Side-chain swaps in an antibody against a Uup C-terminal domain protein

The target was a Chloroflexota protein annotated as containing an ABC transporter Uup C-terminal domain, and this sequence may be just one domain of it: MKRRTRPDPEPPVPEPLPDLPSNPAERAQAYQQTVLQYEALDQQIDALLQSSGGRTEDLSDEAFVRYRELADLRDLTYNRMKALERGLFDEV

Its site was a largely helical surface mixing acidic, basic and hydrophobic side chains, together with a proline-rich stretch near the N-terminus. The binder was an antibody Fv, numbered sequentially along each chain, and it began as: VH: EVQLVESGPSLVKPSQTLSLTCSVTGDSITRGDWNWIRKFPGNKLEFMGYIADSGRTLYKPSLKSRISITRDTSKNQYFLQLNSVTAEDTATYYCARRLRVRGGDYGLIGYWGQGTSVTVSS VL: DIQMTQTTSSLSASLGDGITISCRASQDVLQLLNWYQQKPDGTVKLLIYYASNLASGVPSRFSGSGSGTDYSLTISNLEQEDIATYFCQQTYRGNLTFGGGTKLEIK

A model of the two together, with the target as the first chain:
């Protein structure tokens, strides 16, 4: 089977994380916790950028590394949030 | 689709500067992080550095004194310069786009060039 | 620097088998860990990003798991094309580091 690349624009839907809670109440709690983590990371990124006038090119080298680290964590947290969200609505 | 192709000399003499080009098609190099990675004999991979979408660079600390990564956005190319090479710099050099996974900021996932072999020898 | 350790440097298996390749980080990498496949011809592609997400175009027989310092790549139903060296890589700290690789051979 030749599956080199498929024509985009449709990105693949991420699979649910292997350790997602099966209990609906625990899943909803995990979702809420993950949303809060995302928002906290987003606020930290905003604060970091505001200290340099909003531009990544104006960050010190150390702040730029921290910005990139926070951005990757925010991306991971977003993916987990979307995986939990799908699990919450799959039984409707 | 994004494609990356490395080009440059396959043989460089010790103490000289290694200069490589990565030619990118399928997207603009102003989107995403554009990396140089090398594979040594013995199959060890080493991250060397990248140039970000803003033009900002980040280098591996052990290479910082002799590495430079630059770009030419009009040609959609980015470059590696590695000064004062020794036989220990003999490797296959890859250009690669770093994965970003986020809503409206998605770049193309995980694309590597096929690599170019560089030997440092007298 | 974060040290990435793959204690198994080489591994033999039969077609159709399942295997698991381990990767350990010297500190928590918060699941910011990727897996790459390097074919014998030297080409490299991303298999798994952020510990468990399959990259586009990667067969579902590949999967990733782990958290904290301990991570795994699992390949089920091995095929001839899976002959390669597999590397883990942390992306948590900006000085990105790779594991030493695990070479897979098919008997």
């Amino acid at each position: 089977m030749k599956r080199r690349t498929r024509p985009d624009p449709e990105p693949p839907v991420p699979e649910p994380l292997p350790d997602l809670p099966s209990n609906p109440a625990e899943r909803a709690q995990a979702y809420q916790q993950t949303v809060l983590q995302y928002e906290a990371l987003d606020q930290q990124i905003d604060a970091l950028l505001q200290s340099s006038g909003g531009r990544t090119e104006d960050l010190s080298d150390e702040a730029f590394v921290r910005y990139r680290e926070l951005a990757d964590l925010r991306d991971l947290t977003y993916n987990r949030m979307k995986a939990l969200e799908r699990g919450l609505f799959d039984e409707v | 689709e994004v494609q990356l192709v490395e080009s440059g000399p396959s043989l460089v003499k010790p103490s000289q500067t290694l200069s490589l080009t990565c030619s990118v098609t399928g997207d603009s190099i102003t989107r995403g992080d554009w990396n140089w990675i090398r594979k040594f004999p013995g199959n060890k991979l080493e991250f060397m550095g990248y140039i970000a979408d803003s033009g900002r660079t980040l280098y591996k600390p052990s290479l910082k004194s002799r590495i430079s990564i630059t770009r030419d956005t009009s040609k959609n190319q980015y470059f590696l310069q590695l000064n004062s090479v020794t036989a220990e710099d003999t490797a296959t050099y890859y250009c690669a786009r770093r994965l970003r996974v986020r809503g409206g900021d998605y770049g193309l996932i995980g694309y590597w060039g096929q690599g170019t072999s560089v030997t440092v020898s007298s | 620097d974060i040290q990435m350790t793959q204690t198994t440097s080489s591994l033999s298996a039969s077609l159709g088998d399942g295997i698991t390749i381990s990767c350990r980080a010297s500190q928590d990498v918060l699941q910011l860990l990727n897996w790459y496949q390097q074919k014998p011809d030297g080409t490299v592609k991303l298999l798994i990003y952020y510990a468990s997400n399959l990259a586009s175009g990667v067969p579902s027989r590949f999967s990733g798991s782990g958290s904290g310092t301990d991570y795994s790549l699992t390949i089920s139903n091995l095929e001839q094309e899976d002959i390669a060296t597999y590397f883990c890589q942390q992306t948590y700290r900006g000085n990105l580091t790779f594991g030493g690789g695990t070479k897979l051979e098919i008997k």

All structures and outcomes here were computational, judged from predicted complexes rather than from an assay. Each trial altered the running best, at first the starting design, and was compared with it. Residues labelled heavy-chain or light-chain belong to the antibody.

With heavy-chain Ser54→His, binding was predicted to hold steady. The serine, in CDR-H2, had grazed the target's Thr56 and Glu57, and the histidine only grazed Glu57. The larger ring apparently found little to hold in this pose, and the starting design stayed.

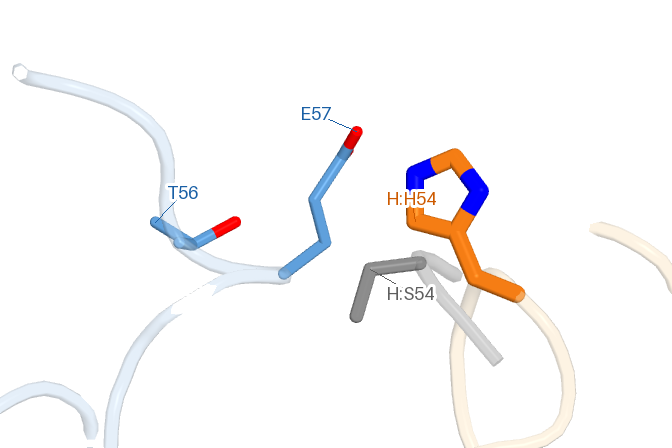
Heavy-chain Ser54→His beside the target's Thr56 and Glu57, with the old side chain gray, the new one orange and target residues blue. Here and below, any dashes link polar atoms that lie close in one sampled model; the text goes by what most predictions agree on, which may be fewer bonds.

Against that baseline, heavy-chain Val101→Gly/light-chain Arg93→Glu lowered predicted affinity sharply, and the pair was dropped. The valine in CDR-H3 had brushed the target's Asp75 and Asn79, while the arginine in CDR-L3 had formed a salt bridge with its Glu69. The variant could not be placed reliably. Setting acid against acid may have hurt, but glycine could also have loosened CDR-H3, and the effects could not be separated.

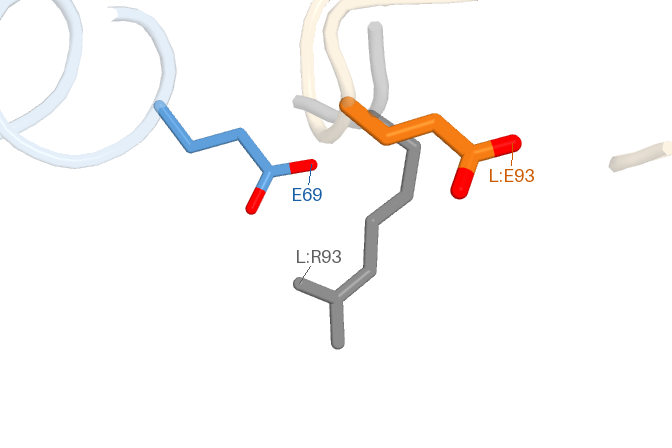
Light-chain Arg93→Glu near the target's Glu69, with the variant laid onto the earlier pose.

Heavy-chain Asp33→Pro came out of the modelling as a probable impairment and was not kept. This CDR-H1 aspartate had made a salt bridge with the target's Arg68, and no dependable complex emerged without it. Proline has no charge and restricts the backbone, so it probably cost both the ion pair and some local geometry.

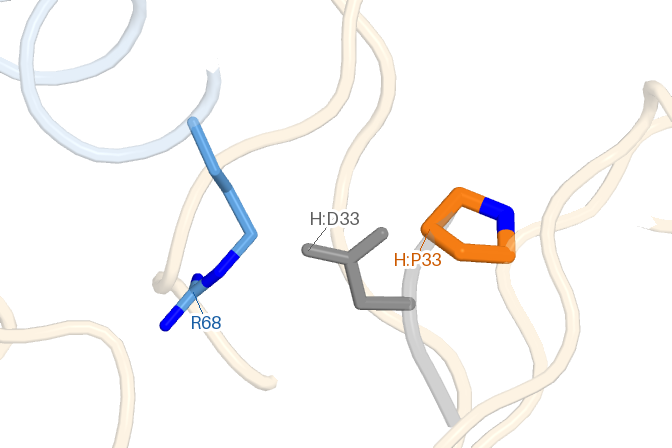
Heavy-chain Asp33→Pro beside the target's Arg68.

With heavy-chain Arg56→Met, predicted binding weakened, so the arginine stayed. From CDR-H2 it had hydrogen-bonded to the target's backbone at Thr56, Leu59 and Ser60, paired with Asp61 and lain against Phe64. The methionine variant's position was uncertain. Methionine can mimic arginine's greasy stem, but lacks the charged, hydrogen-donating tip that this site seemed to need.

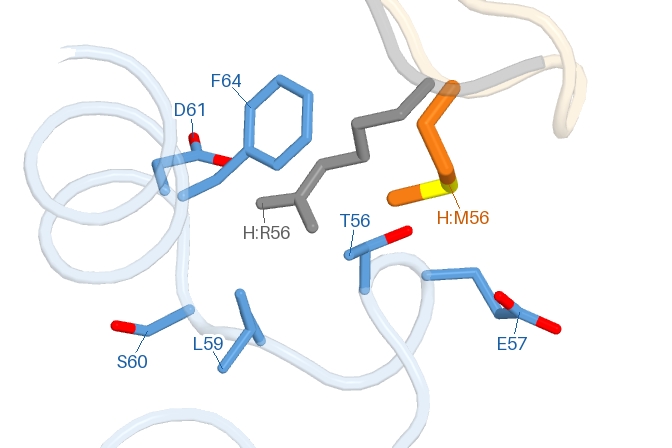
Heavy-chain Arg56→Met laid onto the earlier pose, among the target's Thr56, Leu59, Ser60, Asp61 and Phe64.

Relative to the starting design, heavy-chain Thr57→Ile/light-chain Ser52→Phe raised predicted affinity and became the running best. The threonine in CDR-H2 had skimmed the target's Phe64, whereas the isoleucine made no lasting contact. In CDR-L2, the serine had made none either, but the phenylalanine settled against the target's Leu17 and Pro18, a natural hydrophobic resting place for a ring. Heavy-chain Arg56 also gained a hydrogen bond to the target's Glu57 backbone, and heavy-chain Arg100 a salt bridge to its Asp72. The new packing was a plausible explanation, though neither swap was tested alone.

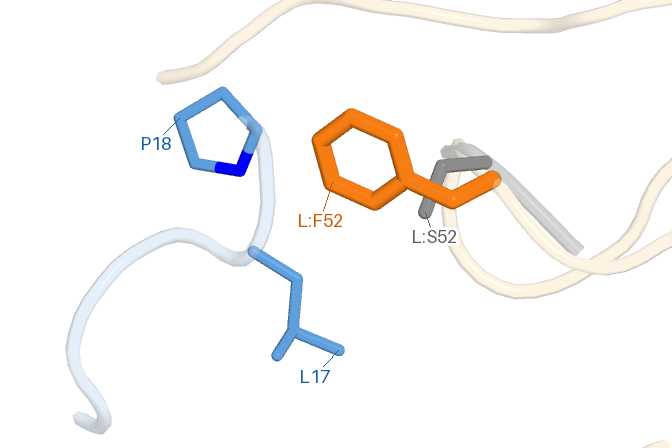
Light-chain Ser52→Phe with the target's Leu17 and Pro18.

For light-chain Tyr50→Phe, the predicted verdict was a probable impairment, and the tyrosine was retained. It had packed from CDR-L2 against the target's Asp75 and Leu76. In a shifted pose, the phenylalanine kept Leu76 but exchanged Asp75 for Pro16. CDR-H3 gained contacts with the target's Asn79, Arg68 and Asp72, while heavy-chain Arg100 lost its salt bridge. The only thing removed was a hydroxyl, which suggested that a polar tip suited this border between acid and leucine.

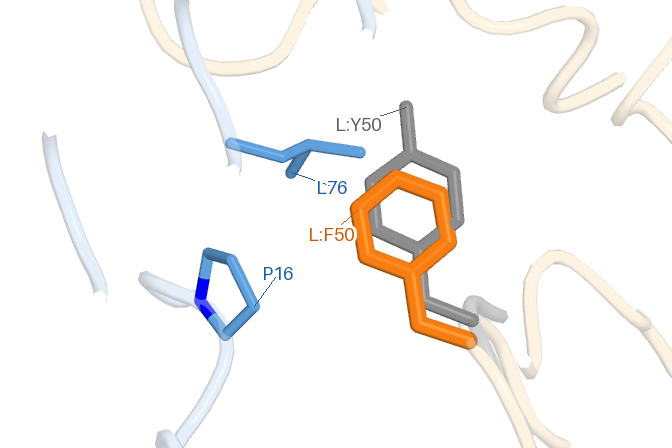
Light-chain Tyr50→Phe near the target's Pro16 and Leu76, with the old binder laid onto the new pose.

With heavy-chain Ser54→His, now tried on the updated design, predicted binding improved, and the swap was carried forward. Where serine had grazed the target's Thr56 and Glu57, histidine rested against Glu57. The pose moved, bringing heavy-chain Ala52 onto the target's Phe64 and heavy-chain Leu58 onto its Asp61. There were costs, including the salt bridges from heavy-chain Lys64 and Arg100 and some added like-charge crowding at the target's Arg68. Closer CDR-H2 packing seemingly outweighed them. Since the same swap had been neutral before, its value depended on the surrounding sequence.

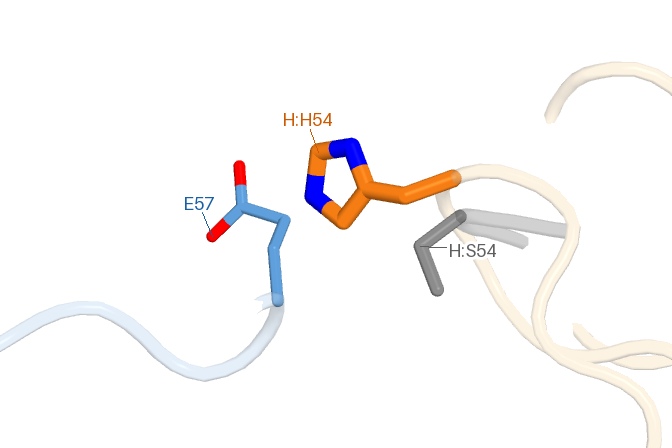
Heavy-chain Ser54→His beside the target's Glu57, with the old binder laid onto the new pose.

With the running best as the baseline, heavy-chain Tyr106→Arg cut predicted affinity steeply and was discarded. This CDR-H3 tyrosine had lain across the target's Arg68, Ala71 and Asp72, with its backbone hydrogen-bonded to Asp72. The variant had no trustworthy pose. Arginine probably lost the ring's broad packing while bringing positive charge close to Arg68.

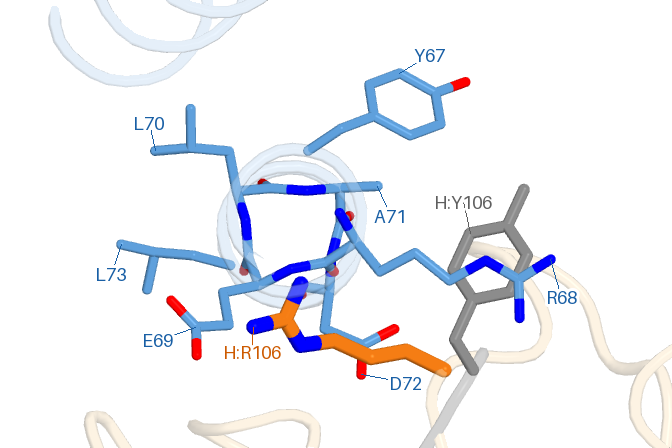
Heavy-chain Tyr106→Arg laid onto the earlier pose, near the target's Arg68, Ala71 and Asp72.

Heavy-chain Arg56→Val was modelled as a severe impairment and was set aside. The arginine had been bonding to the target's backbone at Thr56, Glu57 and Leu59, while still engaging Asp61 and Phe64. Valine left the docking unresolved. Like methionine, it offered neither charge nor side-chain hydrogen bonds, and it presumably lacked the reach as well.

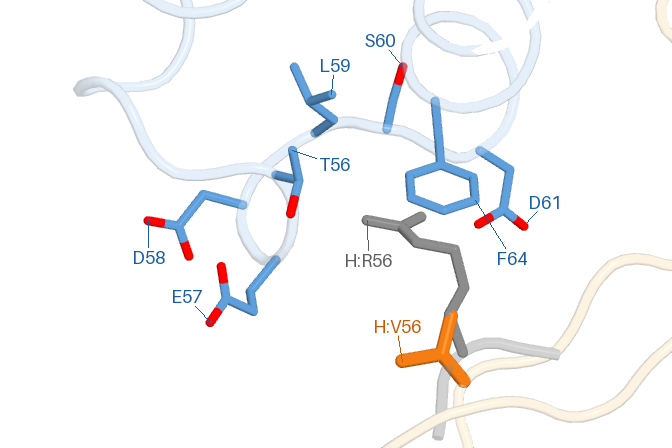
Heavy-chain Arg56→Val laid onto the earlier pose, beside the target's Thr56 through Asp61 and Phe64.

With heavy-chain Leu99→Ile, predicted binding weakened greatly, and leucine stayed. It had made no consistent contact with the target, yet the variant could not be docked with confidence. The contacts did not explain this. Branching nearer the backbone might have disturbed the shape of CDR-H3.

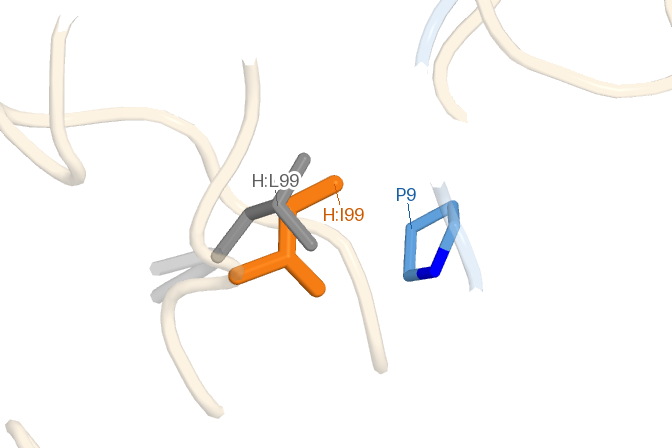
Heavy-chain Leu99→Ile laid onto the earlier pose, with the target's Pro9.

Compared with the running best, heavy-chain Leu58→Pro lowered expected affinity by a wide margin and was rejected. The leucine in CDR-H2 had covered the target's Asp61, Phe64 and Val65, and the variant yielded no reliable arrangement. Proline probably withdrew hydrophobic bulk from that patch and may also have distorted the antibody strand.

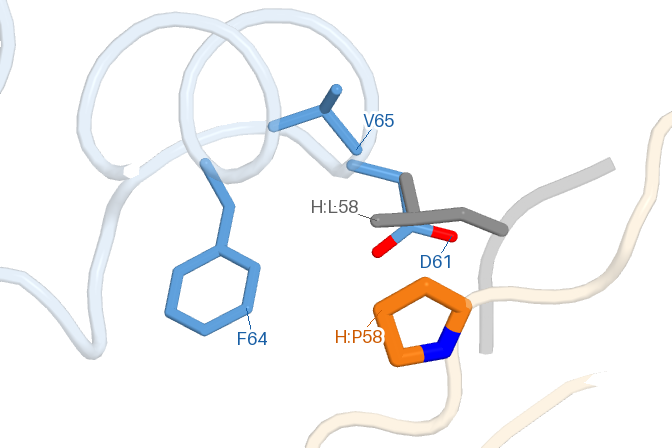
Heavy-chain Leu58→Pro with the target's Asp61, Phe64 and Val65.

Heavy-chain Tyr111→Phe was a probable wash in the predictions, leaving the running best unchanged. At the end of CDR-H3, tyrosine had only brushed the target's Asp8 and Pro9, and phenylalanine made no steady contact. This peripheral hydroxyl seemed to contribute little.

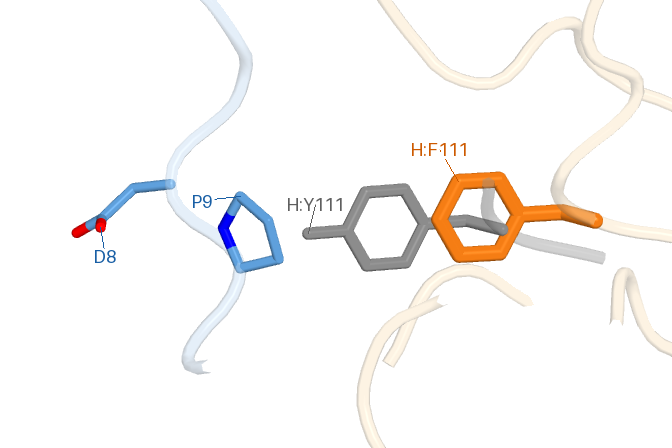
Heavy-chain Tyr111→Phe near the target's Asp8 and Pro9.

With heavy-chain Gly107→Tyr/light-chain Gln31→Met, predicted binding fell heavily, and neither swap was kept. The CDR-H3 glycine had hydrogen-bonded through its backbone to the target's Asp72, while the CDR-L1 glutamine had just touched its Leu76. No convincing pose remained. A bulky ring could have crowded that close backbone approach, but the methionine's share was unknown.

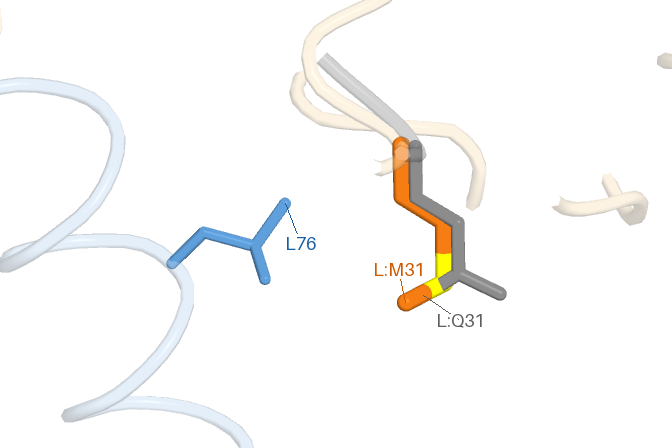
Light-chain Gln31→Met laid onto the earlier pose, near the target's Leu76.

Set against the running best, heavy-chain Asp53→Glu/light-chain Ser56→Asn lowered predicted affinity and was dropped. The CDR-H2 aspartate had lightly touched the target's Arg68, and the CDR-L2 serine its Glu10 and Pro12. Neither replacement kept a steady contact. As the pose shifted, heavy-chain Arg98 gained a salt bridge to the target's Asp72, but heavy-chain Leu58 came away from its Asp61 and Phe64. That lost packing may explain the decline, whichever swap caused it.

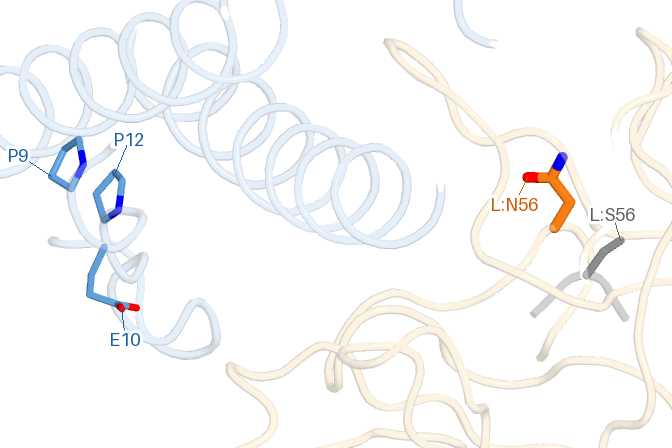
Light-chain Ser56→Asn near the target's Pro9, Glu10 and Pro12.

The prediction for light-chain Arg93→Met was a large impairment, so arginine remained. In the running best it sat near the target's Arg66, a like charge, so a neutral replacement might have offered relief. Instead, the variant's placement became unreliable, which that contact did not explain. The starting design's salt bridge to the target's Glu69 hinted that the positive charge still mattered.

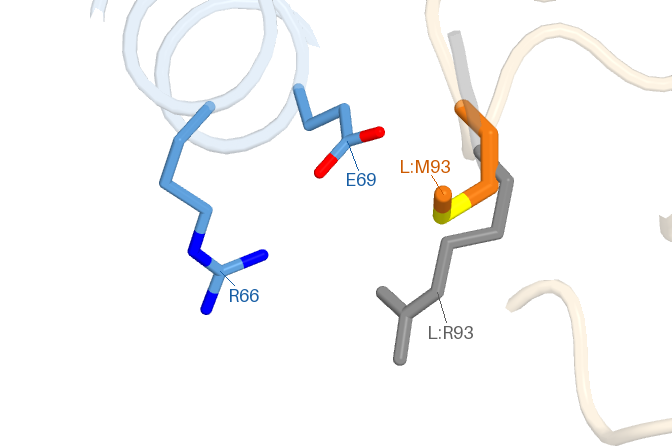
Light-chain Arg93→Met laid onto the earlier pose, with the target's Arg66 and Glu69.

With heavy-chain Asp105→Thr, predicted binding improved, giving a new running best. The CDR-H3 aspartate had made a backbone hydrogen bond to the target's Asp72, but its side chain lay near another acid, the target's Asp75. Threonine preserved the bond and removed the like-charge pairing. That relief probably outweighed the loss of a hydrogen bond from light-chain Thr91 to the target's Asp72.

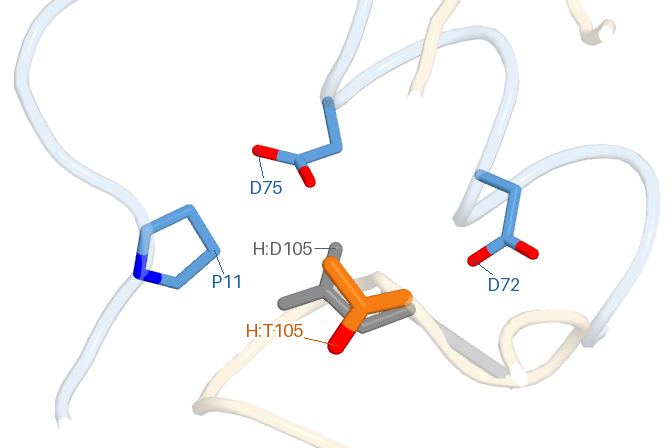
Heavy-chain Asp105→Thr with the target's Pro11, Asp72 and Asp75.

From that baseline, heavy-chain Leu58→Arg/light-chain Tyr49→Phe lowered predicted affinity drastically and was discarded. Of the leucine's partners on the target, Asp61, Phe64 and Val65, arginine kept only Val65. The framework tyrosine had packed against the target's Pro11 and Pro12 and hydrogen-bonded to the Pro12 backbone, whereas phenylalanine merely skimmed its Asn79. The pose shifted, adding contacts at the target's Tyr67, Arg68 and Asp72 but breaking the salt bridge from heavy-chain Asp53. Both swapped positions lost their grip, so neither could take the blame alone.

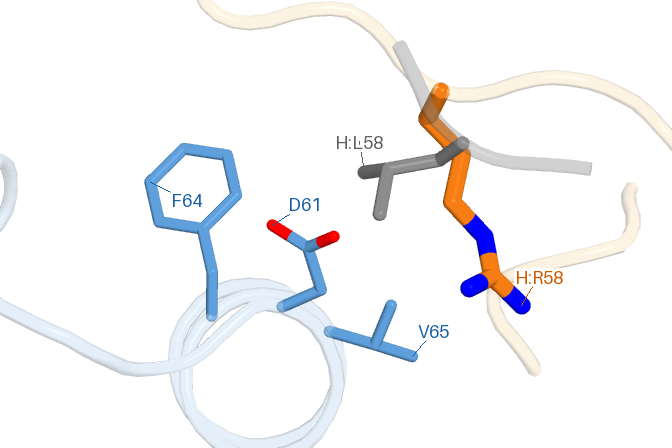
Heavy-chain Leu58→Arg with the target's Asp61, Phe64 and Val65.

Heavy-chain Asp53→Arg was computed to be a major impairment and was not adopted. By then the aspartate formed a salt bridge with the target's Arg68, and the variant found no dependable pose. Reversing the charge likely turned attraction into repulsion.

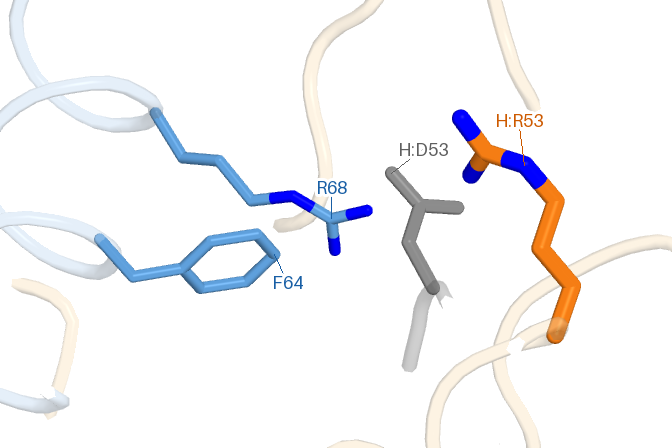
Heavy-chain Asp53→Arg laid onto the earlier pose, near the target's Phe64 and Arg68.

The best design overall carried heavy-chain Ser54→His/Thr57→Ile/Asp105→Thr and light-chain Ser52→Phe. It had a confidently modelled interface and was predicted to bind far better than the start. Its sequence was: VH: EVQLVESGPSLVKPSQTLSLTCSVTGDSITRGDWNWIRKFPGNKLEFMGYIADHGRILYKPSLKSRISITRDTSKNQYFLQLNSVTAEDTATYYCARRLRVRGGTYGLIGYWGQGTSVTVSS VL: DIQMTQTTSSLSASLGDGITISCRASQDVLQLLNWYQQKPDGTVKLLIYYAFNLASGVPSRFSGSGSGTDYSLTISNLEQEDIATYFCQQTYRGNLTFGGGTKLEIK

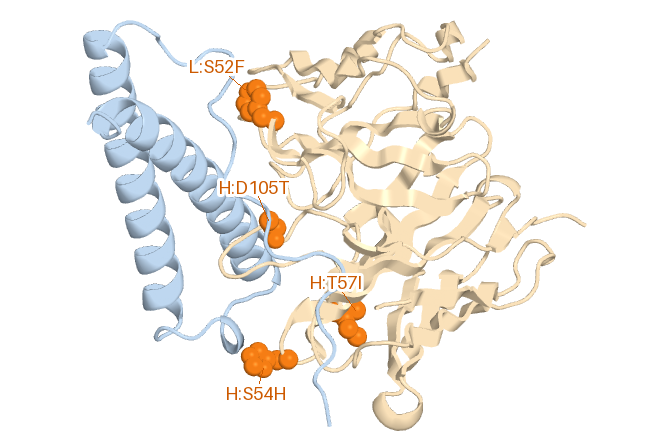
The final complex, with the target pale blue, the binder pale orange and side chains that differ from the start as orange spheres.

So what did this target want? On the helical face, the predictions favored heavy-chain Arg56, long and positive, to engage the target's Asp61 and nearby backbone. They favored hydrophobic heavy-chain Leu58 over the target's Phe64 and Val65, and heavy-chain His54 against its Glu57 once heavy-chain Ile57 and light-chain Phe52 were present. The target's Arg68 was best met by aspartates at heavy-chain 33 and 53 and the ring of heavy-chain Tyr106. Its Asp72 took backbone hydrogen bonds from heavy-chain 105 through 107, with neutral threonine preferred to aspartate at 105.

The light chain supplied aromatic cover in the favored model: Tyr50 on the target's Leu76, with a hydrogen bond to its Asp75, and Tyr49 and Phe52 along its proline-rich stretch, although those last two were changed only in paired swaps. The predictions also favored keeping heavy-chain Leu99 and light-chain Arg93, for less obvious reasons. They argued against new positive charge facing the target's Arg68, an acid beside its Asp75, proline at heavy-chain 33 or 58, and purely hydrophobic replacements for heavy-chain Arg56.